# Binding an extensin-like domain with a nanobody

The target is the extensin-like C-terminal domain-containing protein from Phyllobacteriaceae.

Target sequence: MQPAPPPRAASAAEQACRERLLTLGASFRNAEPVSDQAGCRIDHPVLVRALSPQVGLRPPALLNCSVAETAARFVRDVVAPAAARRFAQPLTALHQVSGYVCRPRNGSAKLSEHAFGNAIDLSAFELADGTRIEVGKPEGADELRFLRGVRGRACGPFKTVLGPGADADHATHFHFDLAERRGGASFCQ

Starting nanobody, numbered sequentially along the chain: QVQLVESGGGLVQPGGSLRLSCAASGISFDILGAGWYRQAPGKQRELVARSYNVFSAKYADSVKGRFTISRDNDKSTVYLQMNSLKPEDTAVYYCNILVIDLDEAKVKNSWGQGTQVTVSS

All structures and binding effects described here are computed predictions, not measurements.

## 1. S56A/L102I/K106Q

The starting nanobody, the first template, receives S56A/L102I/K106Q. Its S56 has no lasting contact with the target, the L102 backbone hydrogen-bonds to target R49, and K106 rests against target E32.

The variant is predicted to bind far more weakly, and the template is unchanged. No reliable bound arrangement emerges, so the loss cannot be traced to any one mutation.

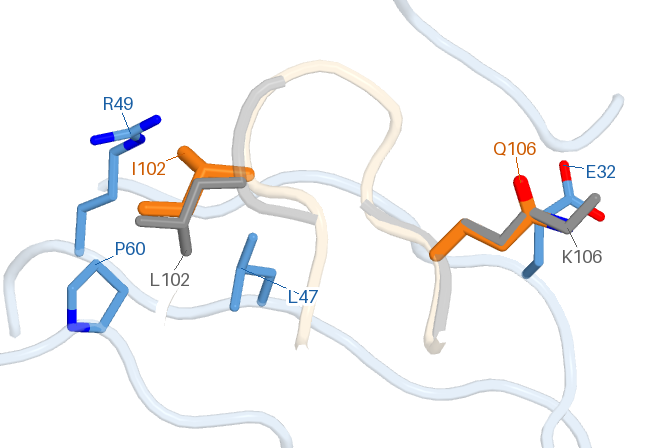
L102I and K106Q near target E32, L47, R49 and P60, with old side chains gray, new ones orange and target residues blue. These views use one predicted model apiece and draw its polar contacts as dashes; a bond that most other predictions lack is treated as absent in the text.

## 2. A105P

A105P alters a CDR3 alanine that lies against target R29 and A31 and shares a backbone hydrogen bond with target E32.

Predicted binding tightens, and A105P enters the template. Proline keeps those interactions and also reaches target L47. Its ring restricts the backbone, which probably helps hold the loop in a shape suited to this stretch of the target.

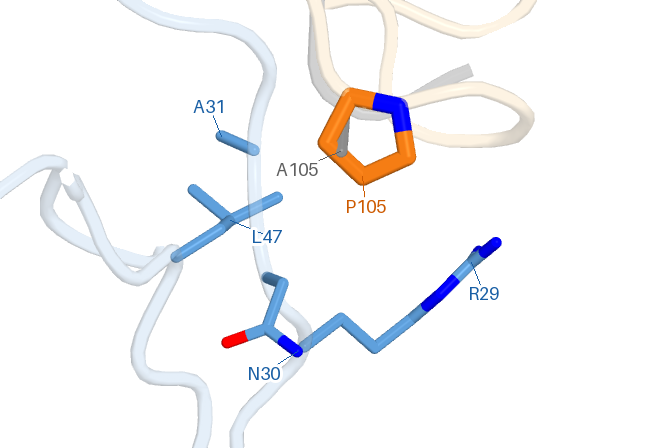
A105P beside target R29, N30, A31 and L47.

## 3. D30R/L32F/F55Y

This step combines D30R/L32F/F55Y. In CDR1, D30 grazes target P59 and P60, and L32 grazes target Y100. In CDR2, F55 sits against target V97 and T172.

The combination is predicted to bind far more weakly and is dropped. It cannot be placed on the target with confidence. Every new side chain is larger, so crowding is possible, but the charge reversal could also matter.

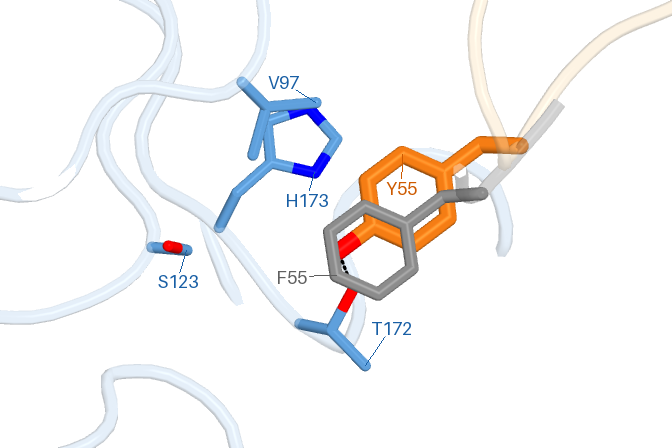
F55Y among target V97, S123, T172 and H173.

## 4. G33Y

G33Y puts an aromatic side chain on a CDR1 glycine that has no consistent partner on the target.

Much weaker binding is predicted, so the template keeps glycine. The tyrosine finds no partner either, although neighboring L32 now settles against target Y100. The contacts do not explain the loss.

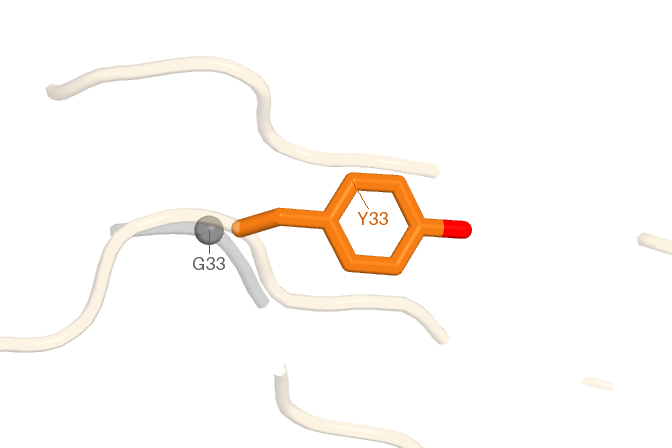
G33Y, with no target residue near enough to be drawn.

## 5. N53F/V54Y/D101Y

N53F/V54Y/D101Y introduces aromatic rings into CDR2 and CDR3. In the template, N53 hydrogen-bonds to target S98, while V54 and D101 only brush target V97 and L47, respectively.

This variant is predicted to bind far more weakly and is set aside. Its bound position is uncertain. Phenylalanine cannot reproduce the hydrogen bonding of an asparagine side chain, a plausible cost that this step cannot separate from the other mutations.

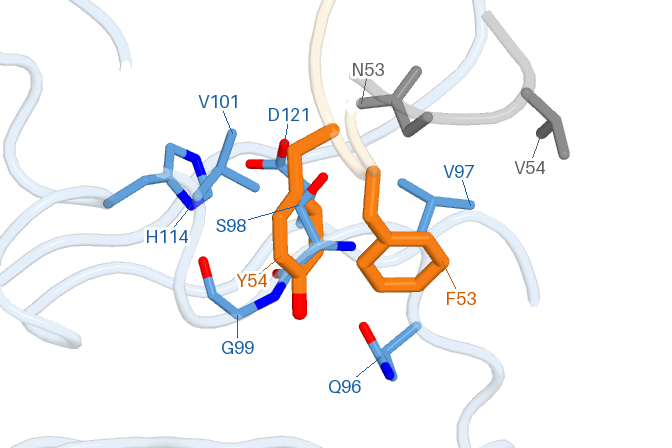
N53F and V54Y, laid onto the template's pose, near target Q96, V97, S98, G99, V101, H114 and D121.

## 6. D30S/I100L/P105A

D30S/I100L/P105A includes a return to the original alanine. Beforehand, binder D30 skims target P59 and P60, I100 presses on target L47 and L62, and P105 meets target R29, A31, L47 and E32.

The prediction is weaker binding, and the template stands. Binder S30 skims only P59 and L100 retains only L62, while A105 keeps the proline's contacts. Elsewhere, binder L32 and V107 gain contact with target Y100, and L102 with target L47. A more flexible loop or a poorer fit of leucine may outweigh these gains, though neither is isolated.

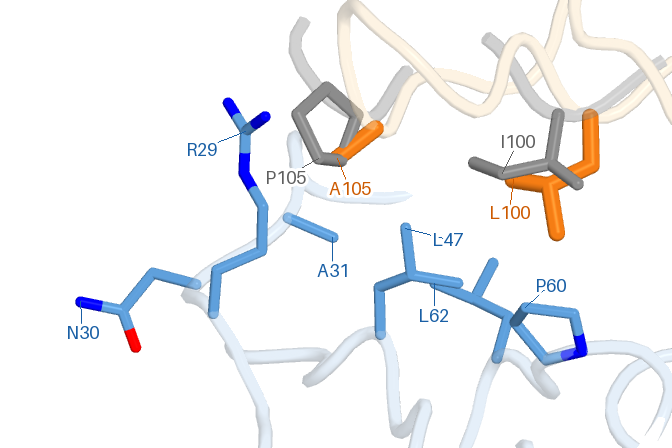
P105A and I100L with target R29, N30, A31, L47, P60 and L62.

## 7. D30V/G33Y/V54I

The next mutations are D30V/G33Y/V54I. Binder D30 lies at the fringe of target P59 and P60, G33 has no regular contact, and V54 just reaches target V97.

Together they are predicted to give tighter binding, and all three join the template. V30 now rests on target P59, while Y33 and I54 make no persistent contact. Binder L32, F55 and L102 pick up target Y100, S123 and L47, respectively. Nonpolar valine plausibly suits a proline ring better than aspartate does, but no single mutation can take the credit. G33Y was strongly unfavorable alone, so its effect appears to depend on its companions.

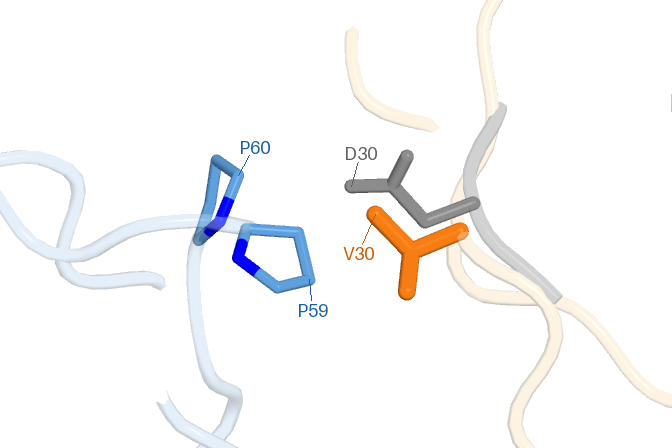
D30V next to target P59 and P60.

## 8. Y52A

Y52A removes a CDR2 aromatic ring that lies across target V101 and R103.

The alanine variant is predicted to bind more weakly, so tyrosine stays. A52 still touches V101 but no longer reaches R103. The ring probably provides a broad surface against which the long arginine side chain can lie.

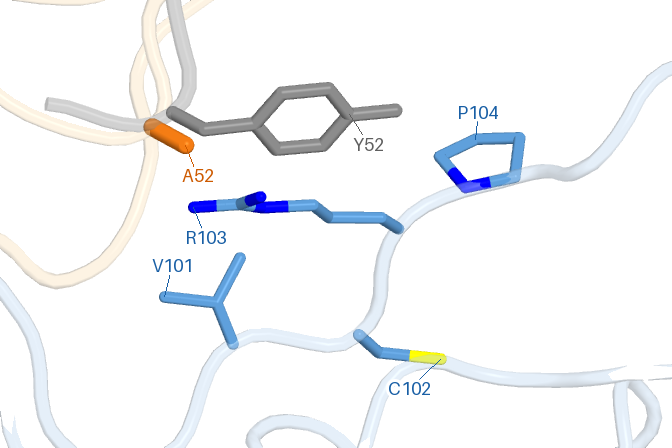
Y52A facing target V101, C102, R103 and P104.

## 9. K58T

K58T replaces a CDR2 lysine that makes no sustained contact with the target.

Predicted binding is essentially unchanged, and the mutation is not adopted. Threonine does not engage the target either, which suggests that neither the length nor the positive charge of lysine is needed here.

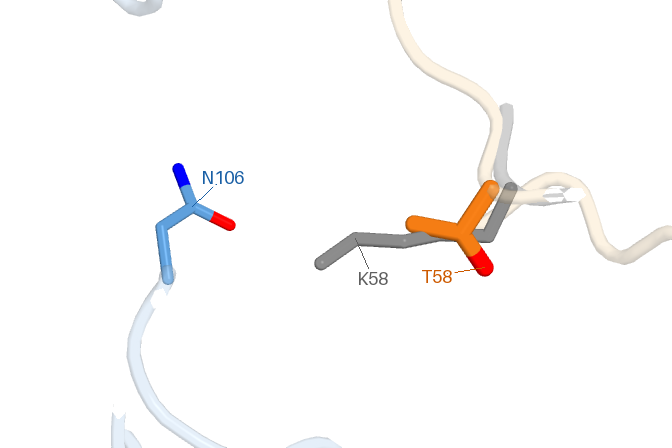
K58T in the vicinity of target N106.

## 10. P105L

P105L exchanges the binder's proline for a larger, more flexible residue. The proline contacts target R29, A31 and L47, and its backbone bonds to that of target E32.

With leucine, the nanobody is predicted to bind more weakly, and proline is retained. L105 preserves the local contacts, but its neighbors suffer: L102 loses its backbone hydrogen bond to target R49 and its contact with target P60, and D103 loses its backbone bond to target R29. Since alanine and leucine can both touch the same residues as proline, the advantage of proline probably lies in shaping the loop.

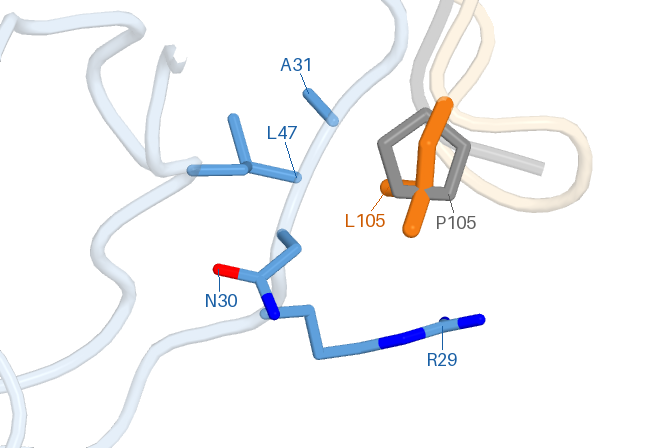
P105L against target R29, N30, A31 and L47.

## 11. D103E

D103E lengthens an acidic CDR3 residue whose backbone hydrogen-bonds to target R29.

The variant is predicted to bind about as tightly as the template, which keeps aspartate. Glutamate forms the same bond. Because the interaction uses the main chain, an extra methylene in the side chain likely matters little.

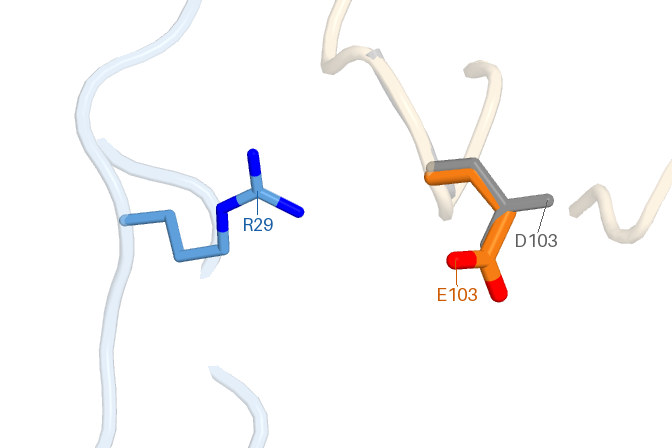
D103E alongside target R29.

## 12. N53F

N53F now appears on its own. The template's asparagine nestles against target V97 and hydrogen-bonds to target S98.

Binding is predicted to be far weaker, and asparagine remains. F53 holds neither interaction. Nearby, binder F55 leaves target V97, S123 and T172 and meets target R103 instead. The likely reading is that a bulky nonpolar group does not fit this small, partly polar site and displaces the CDR2 tip.

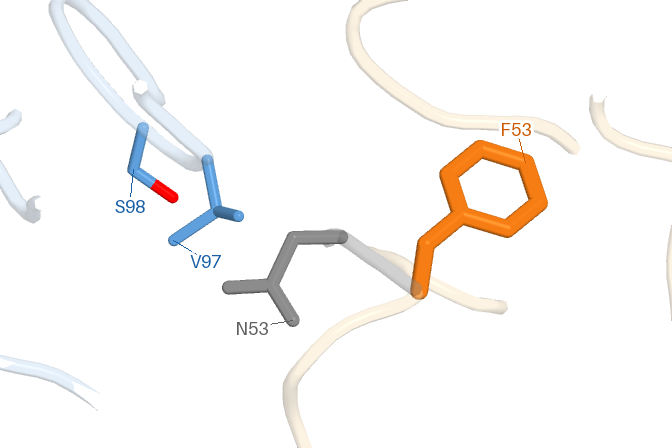
N53F by target V97 and S98.

## 13. K58E

K58E reverses the charge of the CDR2 lysine, which has no stable partner on the target.

The glutamate variant is predicted to bind more tightly and becomes the template. E58 also lacks a stable partner, so direct contacts do not explain the gain. As neutral threonine made no clear difference, the negative charge itself may help, perhaps through longer-range attraction to basic target residues.

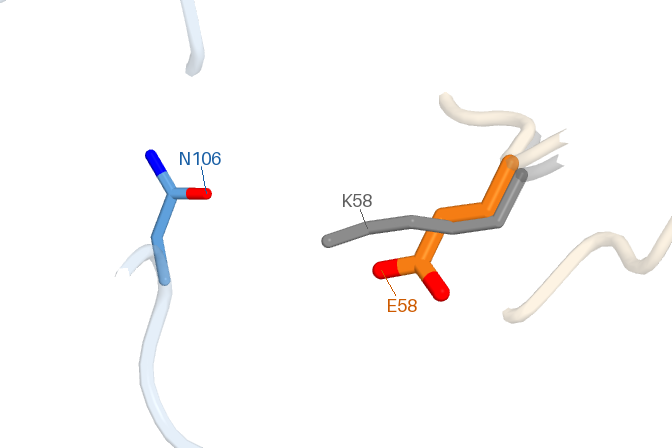
K58E in the vicinity of target N106.

## 14. Y52F/N53W/D101Q

This step makes Y52F/N53W/D101Q. Binder Y52 covers target V101 and R103, N53 leans on target V97, and D101 has only glancing contact with target L47.

The result is predicted to bind far more weakly and is not carried forward. F52 and Q101 keep their predecessors' contacts, whereas W53 disengages. Binder F55 again trades target V97, S123 and T172 for R103, and I54 meets target H173. The resemblance to N53F points to tryptophan as the main cause, without clearing the other mutations.

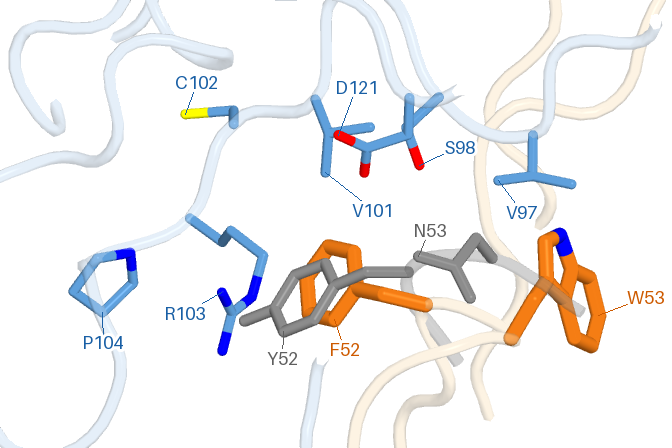
Y52F and N53W with target V97, S98, V101, C102, R103, P104 and D121.

## 15. N53L/I100V/K106F

N53L/I100V/K106F alters both CDR2 and CDR3. Binder N53 adjoins target V97, I100 spans target L47 and L62, and K106 lies along target E32 and forms a salt bridge with it.

Far weaker binding is predicted, leaving the template as it is. No dependable model of the complex results. Loss of the amide at 53, a shorter side chain at 100 and removal of the charge at 106 could each contribute.

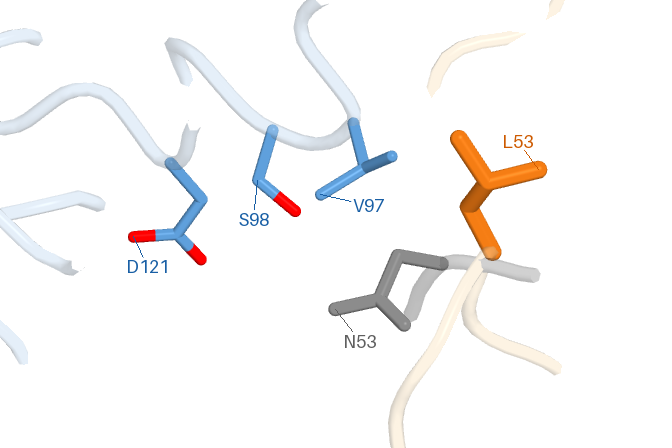
N53L near target V97, S98 and D121.

## What the target asks of a binder

The best design carries D30V/G33Y/V54I/K58E/A105P. It is predicted to bind far more tightly than the starting nanobody, through a confidently modelled interface.

Final sequence: QVQLVESGGGLVQPGGSLRLSCAASGISFVILYAGWYRQAPGKQRELVARSYNIFSAEYADSVKGRFTISRDNDKSTVYLQMNSLKPEDTAVYYCNILVIDLDEPKVKNSWGQGTQVTVSS

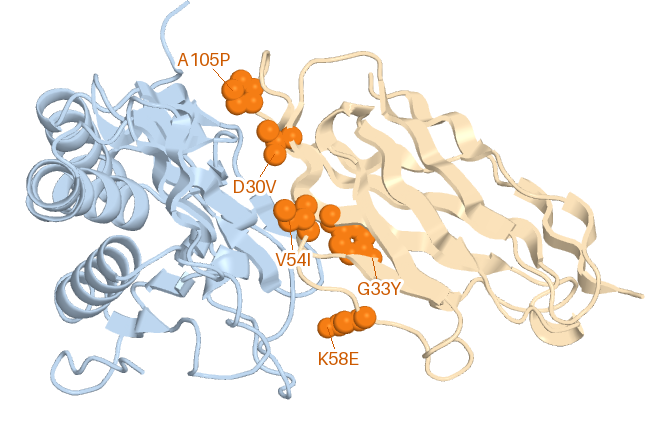
The whole final complex, with the target pale blue, the binder pale orange and side chains that differ from the start as orange spheres.

In CDR3, the predictions favor proline at 105, against target R29, A31 and L47. It probably steadies the backbone hydrogen bonds, which in the final design run from binder L102 and D103 to target R29 and from P105 to target E32. Position 103 accepts either acidic residue. Aliphatic side chains cover the nearby nonpolar surface: I100 on target L47 and L62, L102 on target L47 and P60, and V107 on target Y100. Binder K106 pairs with target E32. These four residues are supported by their contacts, but none is tested alone.

In CDR2, the predictions favor an aromatic ring at 52 for target V101 and R103, a compact, polar asparagine at 53 beside target V97 and S98, and F55 seated on target V97, S123 and T172. Glutamate is preferred at 58, outside the direct interface. In CDR1, nonpolar V30 and L32 meet target P59 and Y100.

The predictions disfavor bulky hydrophobic residues at binder position 53, alanine at 52, alanine or leucine at 105, and tyrosine at 33 introduced without D30V/V54I.